# Substitutions in a minibinder against ribosomal protein uS19

The starting design is a helical minibinder of 94 residues, and it has no reliably predicted position on its target, the bacterial small ribosomal subunit protein uS19. However plausible they seem, all the structures and binding effects here are computed, not measured.

Target sequence: MAEKEIFVEPKLLKRITNMNEKGEKFLIKTWSRRSSVIQEMVGHTIAVYNGRIHVPVYVTRDMTGHKLGEFAPTRTFRGHGSKSKERSKAQK

Starting design: SEEELEEEAKEFQRDRKELHEYVEAKDRKEALRVLRRMVRKYKNSKSEDIREFLEMLAVTVMIYLALLKRGLPPSAWRGLLEEKKKVYEEWVAQ

A model of the two together, with the target as the first chain:
Amino acid sequence: MAEKEIFVEPKLLKRITNMNEKGEKFLIKTWSRRSSVIQEMVGHTIAVYNGRIHVPVYVTRDMTGHKLGEFAPTRTFRGHGSKSKERSKAQK
Amino acid sequence: SEEELEEEAKEFQRDRKELHEYVEAKDRKEALRVLRRMVRKYKNSKSEDIREFLEMLAVTVMIYLALLKRGLPPSAWRGLLEEKKKVYEEWVAQ
């Protein structure tokens, strides 16, 4: 990658910018898992859709450069031992 | 009253800004102190939006601070979710 390819959904960016100008931060819901975490998002709580629910994520500086979807995983404990007891009961 | 709800929302945002400053400074003790005070202050708010957001804010900030303190990867957040929800519920009950 020769250039920084930072994508932020325009609608999400507009919401973040508006809230930063007003100094009022409430929950922001987004489906844009591929949006990058940028500095303007720091201090926001963004609920990121993972295919079932919107997972709330408190955005910190350490998360910049990553994609929002990395903090709202679409795959959970599938095929891992944590489901062993429920697996024997449900078997679904 | 509508005016009381608007004043509460402004105060909540001011407190949230203070919390953020301590979180950014990685001052875990002061961040938790402010967060606990916010829970006491807003747990009985007439605003359902504030009550719901307070819970999400508190749990997610507690998870972040715990991951940071222990050097745990983000994937460990699931194991902390139930624990921090219980802590939140205990704070509300006090």
């Amino acid at each position: 990658m020769a250039e920084k390819e930072i994508f932020v959904e325009p609608k999400l960016l507009k919401r973040i910018t508006n809230m930063n100008e007003k100094g009022e931060k409430f929950l922001i819901k987004t489906w844009s898992r591929r949006s990058s975490v940028i500095q303007e998002m720091v201090g926001h709580t963004i609920a990121v859709y993972n295919g079932r629910i919107h997972v709330p994520v408190y955005v910190t500086r350490d998360m910049t450069g990553h994609k929002l979807g990395e903090f709202a995983p679409t795959r959970t404990f599938r095929g891992h031992g944590s489901k062993s007891k429920e697996r024997s009961k449900a078997q679904k | 009253s509508e005016e009381e709800l608007e004043e509460e929302a402004k105060e909540f945002q001011r407190d949230r800004k203070e919390l953020h400053e301590y979180v950014e400074a990685k001052d875990r003790k002061e961040a938790l102190r402010v967060l606990r005070r916010m829970v006491r202050k807003y747990k009985n708010s007439k605003s359902e939006d504030i009550r719901e957001f307070l819970e999400m804010l508190a749990v997610t900030v507690m998870i972040y601070l715990a991951l940071l303190k222990r050097g745990l990867p983000p994937s460990a957040w699931r194991g902390l979710l139930e624990e921090k929800k219980k802590v939140y519920e205990e704070w509300v009950a006090q």

Each round makes one or two substitutions in the baseline, meaning the best design so far, and is judged against it.

1. What is the call on isoleucine in place of Gln13 and lysine in place of Glu24, both in the binder's first helix: keep, cut or indifferent? Cut; predicted binding worsens. One substitution removes a polar amide and the other reverses a charge. Neither design has a dependable placement on the target, so contacts cannot say which matters.

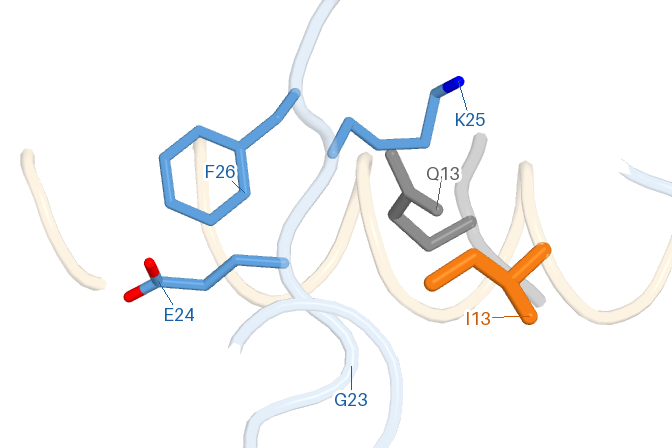
Isoleucine in place of binder Gln13, with the old side chain gray, the new one orange, and target Gly23, Glu24, Lys25 and Phe26 blue. Dashes in these pictures mark polar contacts in a single prediction; only those that persist from model to model count as bonds in the text.

2. Would the binder bind better or worse with methionine in place of its His20, in helix 1, and glycine in place of its Leu68, in helix 3? Neither; predicted binding is similar. A ring becomes a flexible chain and a hydrophobic side chain disappears, but the binder's position remains uncertain. The baseline stands.

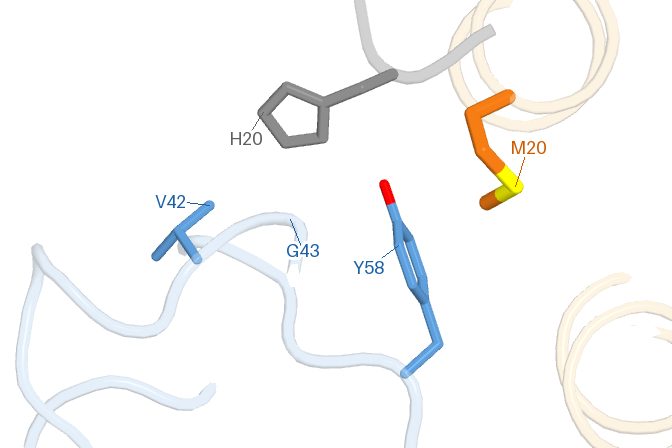
Methionine in place of binder His20, with target Val42, Gly43 and Tyr58.

3. If we put glutamate in place of Gln13 and tyrosine in place of His20 in the binder's first helix, should we expect improvement? No, expect a decline. The pair adds a negative charge and a larger ring, though without a trustworthy model of the complex the cause stays open.

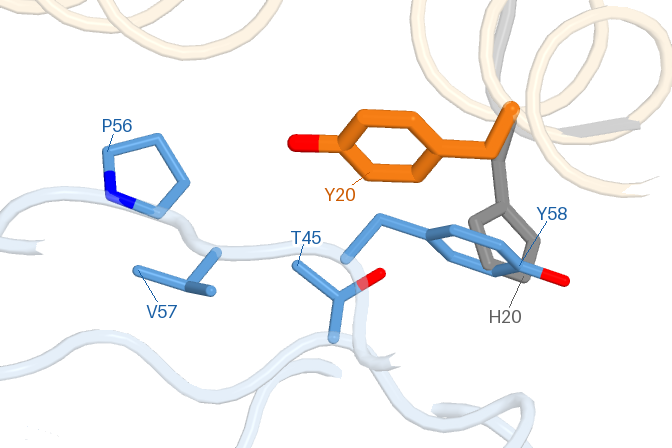
Tyrosine in place of binder His20, with the old binder overlaid on the new pose beside target Thr45, Pro56, Val57 and Tyr58.

4. Is the variant with asparagine in place of binder Gln13 stronger or weaker than the baseline? Weaker, by prediction. Asparagine keeps the amide on a chain one carbon shorter. Reach may therefore matter here, but there are no reliable contacts to confirm it.

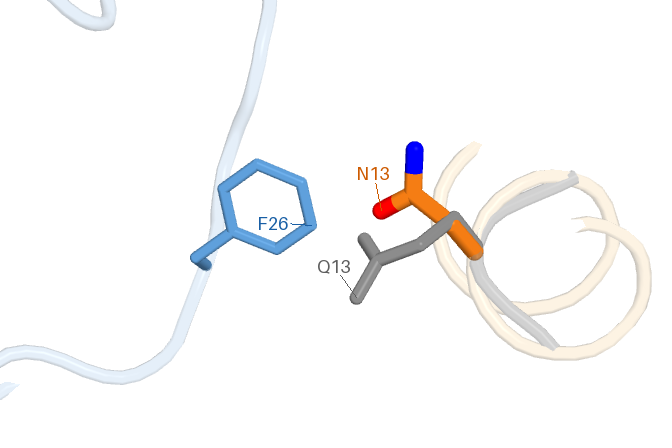
Asparagine in place of binder Gln13, with the old binder overlaid on the new pose beside target Phe26.

5. Is binding better, worse or the same with aspartate in place of binder Val61, in helix 3? It is predicted to be worse. Aspartate is costly to bury and generally a poor helix former. Either could contribute, but this variant's placement is too uncertain to tell.

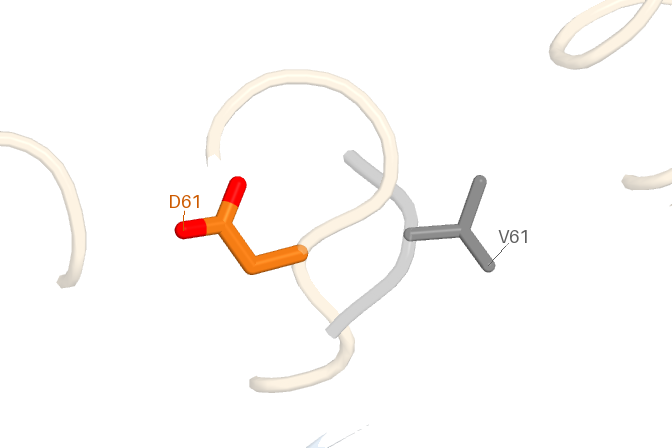
Aspartate in place of binder Val61, with the old binder overlaid on the new pose and no target residue near enough to draw.

6. What is the call on valine in place of binder Gln13: keep, cut or indifferent? Cut; computed binding worsens. There is still no settled interface to inspect. Taken with asparagine, however, this short branched residue suggests that glutamine's length is useful.

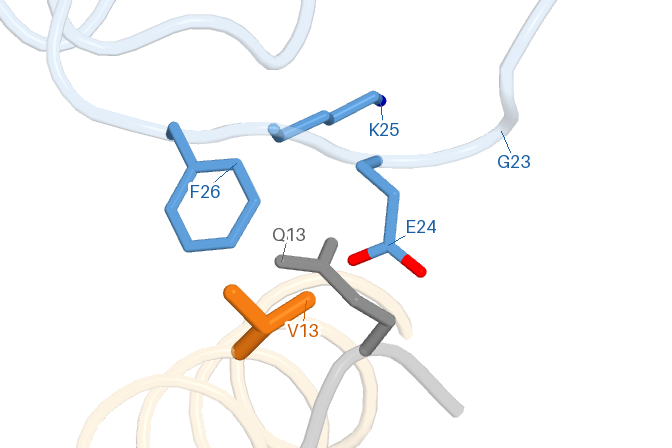
Valine in place of binder Gln13, with target Gly23, Glu24, Lys25 and Phe26.

7. Would the binder bind better or worse with histidine in place of its Lys26, in a loop, and valine in place of its Leu57, in helix 3? Worse, according to the prediction. Histidine carries less charge than lysine, and valine is smaller and less suited to a helix than leucine. With the complex unresolved, neither can be singled out.

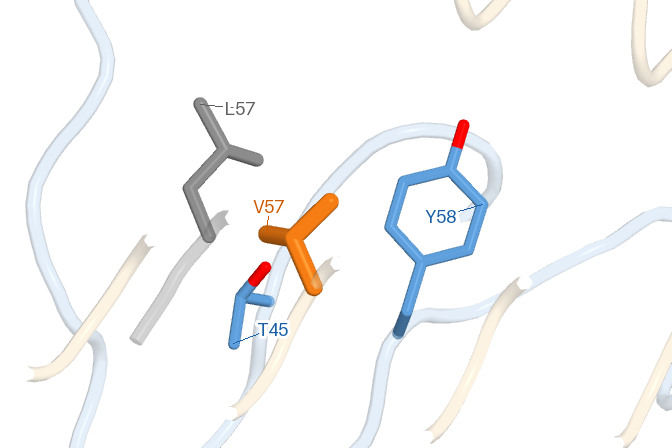
Valine in place of binder Leu57, with target Thr45 and Tyr58.

8. If we put aspartate in place of binder Glu24, in helix 1, and isoleucine in place of binder Phe53, in helix 3, should we expect improvement? No, a decline is expected. The pair shortens an acid and removes an aromatic ring, but no dependable contacts explain the result. The starting design remains the baseline.

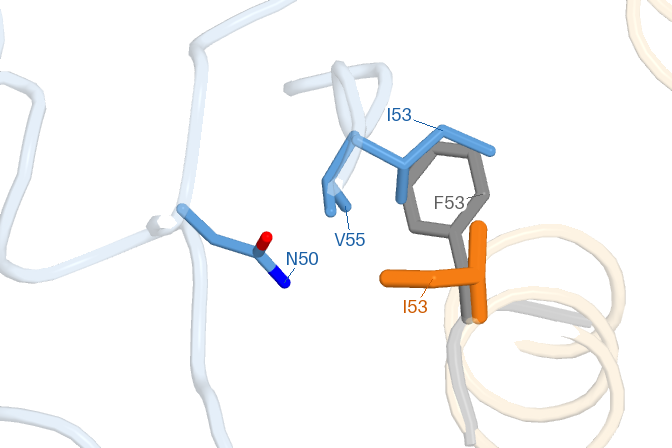
Isoleucine in place of binder Phe53, with the old binder overlaid on the new pose beside target Asn50, Ile53 and Val55.

9. Is the variant with isoleucine in place of binder Val59, in helix 3, and phenylalanine in place of binder Arg78, in helix 4, stronger or weaker than the baseline? Far stronger, by prediction. The binder now takes a well-defined position, with Phe78 resting against target Val55 and Pro73, while Ile59 makes no consistent contact with the target. An aromatic ring plausibly suits that nonpolar patch better than a charged arginine, although neither substitution is tested alone. Both enter the baseline.

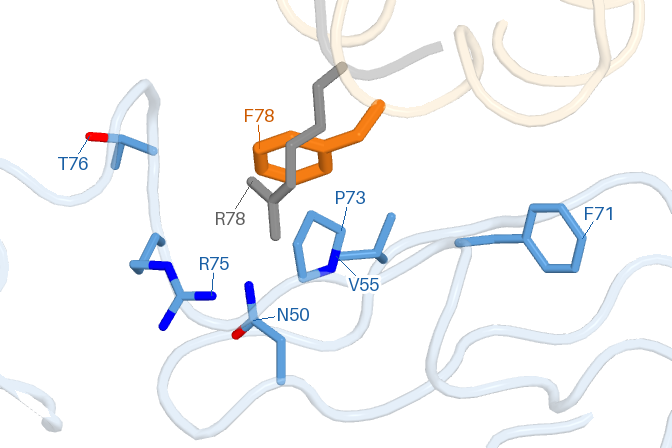
Phenylalanine in place of binder Arg78, with the old binder overlaid on the new pose and target residues including Val55, Phe71 and Pro73.

10. Is binding better, worse or the same with tyrosine in place of binder Pro74, in helix 4? About the same, as computed. Proline lies against target Asp62 and Met63, whereas tyrosine leaves Asp62, keeps Met63 and reaches His66 and Phe71. Elsewhere, binder His20 meets target Val42, and binder Glu24 meets target Thr60 and hydrogen-bonds to the Arg61 backbone. Binder Arg16 loses its hydrogen bond to the backbone of target Gly23. The gains and losses may cancel, and proline stays.

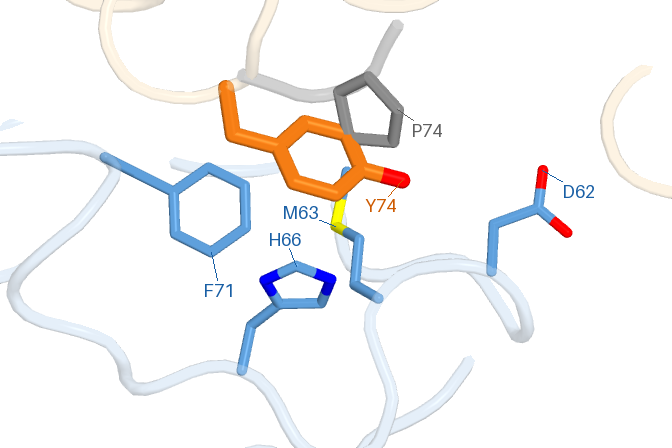
Tyrosine in place of binder Pro74, with target Asp62, Met63, His66 and Phe71.

11. What is the call on lysine in place of binder Arg16, in helix 1: keep, cut or indifferent? Cut; predicted binding worsens sharply. Arginine hydrogen-bonds to the backbone of target Gly23 and lies along target Lys25 despite their like charges. Lysine only grazes Lys25, and the whole binder shifts. Binder Gln13 leaves target Glu24, and binder Glu52 loses both target Leu27 and its salt bridge to Lys29. New contacts at target Asp62 and Met63 evidently do not compensate. Since the charge is unchanged, arginine's length or flat end group may help hold the binder in place.

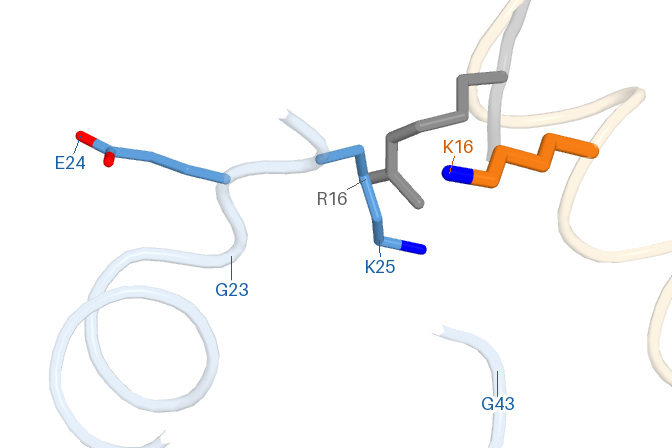
Lysine in place of binder Arg16, with target Gly23, Glu24, Lys25 and Gly43.

12. Would the binder bind better or worse with arginine in place of its Pro74? Worse, according to the prediction. Where proline simply touches target Asp62 and Met63, arginine forms a salt bridge with Asp62, hydrogen-bonds to its backbone and to His66, and leans on His66 and Phe71. However, neither position 74 nor binder Trp77 now covers target Met63. The new polar bonds may not repay that lost hydrophobic packing.

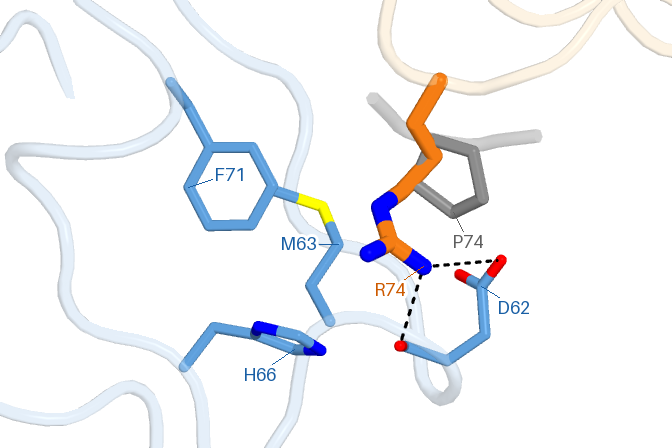
Arginine in place of binder Pro74, with target Asp62, Met63, His66 and Phe71.

13. If we put glutamate in place of Arg16 and arginine in place of Lys17 in the binder's first helix, should we expect improvement? No, expect a large decline. Glu16 stays against target Lys25 and turns a like-charge pairing into a salt bridge. Yet both original residues hydrogen-bond to the backbone of target Gly23, and neither replacement does, with Arg17 only brushing it. Matching charges seems insufficient, though the blame cannot be divided between the substitutions.

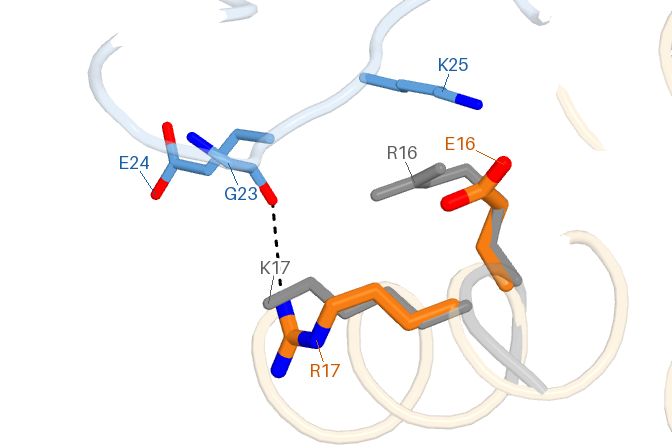
Glutamate in place of binder Arg16 and arginine in place of binder Lys17, with target Gly23, Glu24 and Lys25.

14. Is the variant with histidine in place of binder Phe53 and leucine in place of binder Pro74 stronger or weaker than the baseline? Stronger, by prediction. His53 keeps phenylalanine's contacts with target Phe26 and Leu27 but lets go of Lys25. Leu74 trades target Asp62 for His66 and Phe71 while holding Met63, a setting that should suit a nonpolar chain. Binder Lys26 gains a salt bridge and Tyr64 a hydrogen bond to target Asp62, and binder His20 reaches target Val42. Meanwhile, binder Arg16 loses its bond to target Gly23, and binder Trp77 leaves target Tyr58. Tyrosine at 74 reaches the same residues as leucine without benefit, so those contacts alone do not explain the gain. Both substitutions are carried forward.

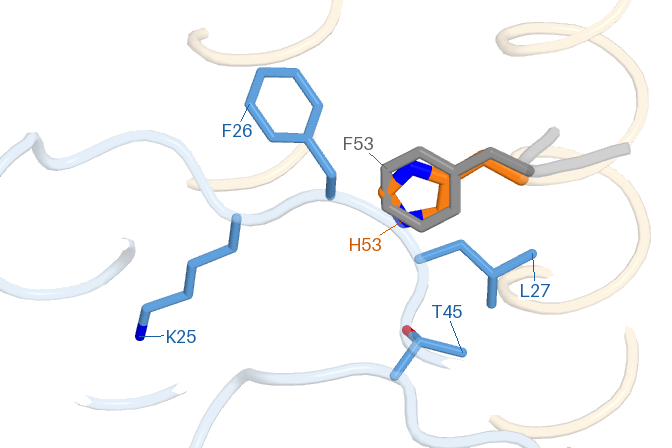
Histidine in place of binder Phe53, with target Lys25, Phe26, Leu27 and Thr45.

15. Is binding better, worse or the same with histidine in place of binder Lys26 and tryptophan in place of binder Gly79, in helix 4? Much the same, as computed. His26 gives up the salt bridge to target Asp62, and position 79 has no lasting target contact before or after. Binder His20 and Trp77 gain target Tyr58, binder Glu24 gains target Thr60, and binder Leu74 loses target His66. The salt bridge appears either dispensable or compensated. The baseline is unchanged.

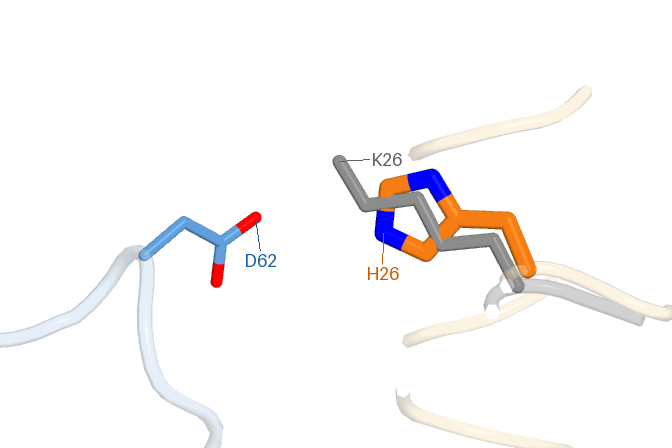
Histidine in place of binder Lys26, with target Asp62.

16. What is the call on isoleucine in place of both Arg16 and Leu74 in the binder: keep, cut or indifferent? Cut; predicted binding is far worse. Ile16 still touches target Lys25, now without a like charge, and Ile74 keeps leucine's partners, target Met63, His66 and Phe71. Binder Gln13 loses target Glu24, while binder Met56 gains target Ala47. These small changes hardly explain so large a fall. Round 11 makes the loss of arginine a suspect, but Ile74 may contribute.

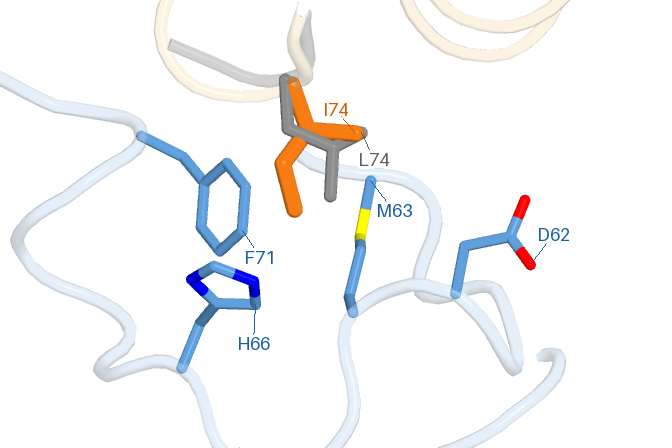
Isoleucine in place of binder Leu74, with target Asp62, Met63, His66 and Phe71.

17. Would the binder bind better or worse with leucine in place of its Gln13 and tyrosine in place of its Trp77, in helix 4? Far worse, according to the prediction. Glutamine rests on target Glu24 and hydrogen-bonds to the Lys25 backbone, whereas leucine only lies against Lys25. Tyr77 keeps tryptophan's bond to the target Pro56 backbone and its contacts with Val57 and Phe71, but misses Met63. Binder Val23 also loses target Tyr58, and binder Glu52 its salt bridge to target Lys29. Binder Arg16 moves away from the charge of target Lys25 and bonds to the Gly43 backbone, but that does not rescue the design. Either substitution could be costly.

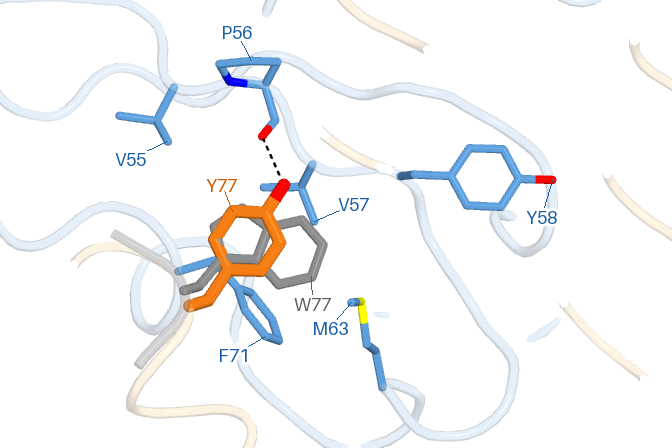
Tyrosine in place of binder Trp77, with target residues including Pro56, Val57, Met63 and Phe71.

18. If we put glycine in place of binder Thr60, in helix 3, should we expect improvement? Yes, improvement is expected. Threonine presses on the target strand at Pro56, Val57 and Tyr58 and hydrogen-bonds to the backbone of Pro56 and Tyr58, while glycine only skims those two. In exchange, binder Ile59 reaches target Pro56, binder His20 reaches target Tyr58, and binder Glu24 reaches target Thr60. Removing the side chain plausibly lets the surrounding surface fit more closely. Glycine is kept.

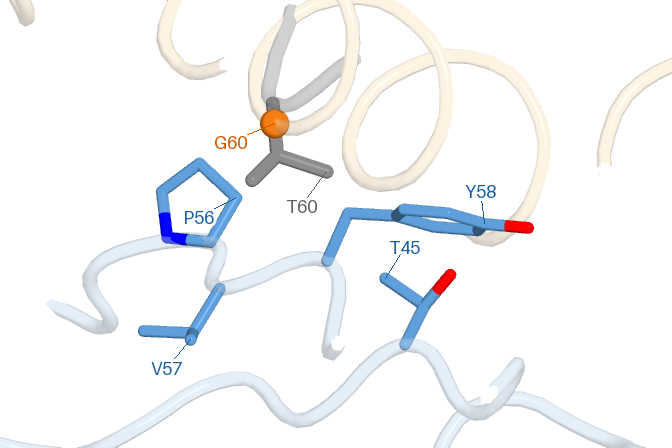
Glycine in place of binder Thr60, with target Thr45, Pro56, Val57 and Tyr58.

The best design overall comes from round 18 and is predicted to bind far better than the start, with a confidently modelled interface. It carries isoleucine in place of Val59, phenylalanine in place of Arg78, histidine in place of Phe53, leucine in place of Pro74 and glycine in place of Thr60.

Final design: SEEELEEEAKEFQRDRKELHEYVEAKDRKEALRVLRRMVRKYKNSKSEDIREHLEMLAIGVMIYLALLKRGLPLSAWFGLLEEKKKVYEEWVAQ

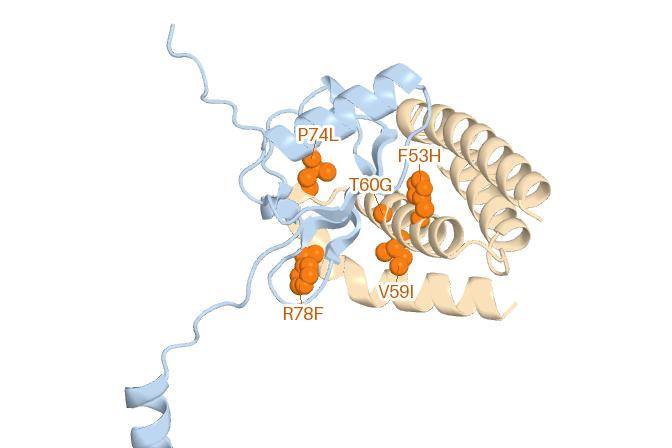
The whole final complex, with the target pale blue, the binder pale orange and the side chains that differ from the start as orange spheres.

The predictions favor a nonpolar face on binder helix 4. Leu74 and Trp77 cover target Met63 and Phe71, with Trp77 also bonding to the target Pro56 backbone, while binder Phe78 and Leu81 cover target Val55. On helix 3, they favor glycine over threonine at 60, amid hydrophobic neighbours: Met56 and Ile59 against target Pro56, and Leu57 and Val61 against target Tyr58. The rings of binder His53 and Tyr64 extend this surface to target Phe26 and Met63, respectively.

Around that core, the predictions favor polar side chains with reach. Binder Gln13, Arg16 and Lys17 meet the target loop from Gly23 to Lys25, and binder His20 hydrogen-bonds to target Tyr58. Binder Glu24 and Glu52 pair with target Arg61 and Lys29, respectively.

The predictions argue against replacing binder Arg16, even with lysine, shortening Gln13, or putting aspartate at 61 or arginine at 74. On the weaker evidence of paired substitutions, they also discourage a smaller ring at 77 and arginine at 78. Overall, they favor a close fit over the target's hydrophobic surface more than added salt bridges or hydrogen bonds.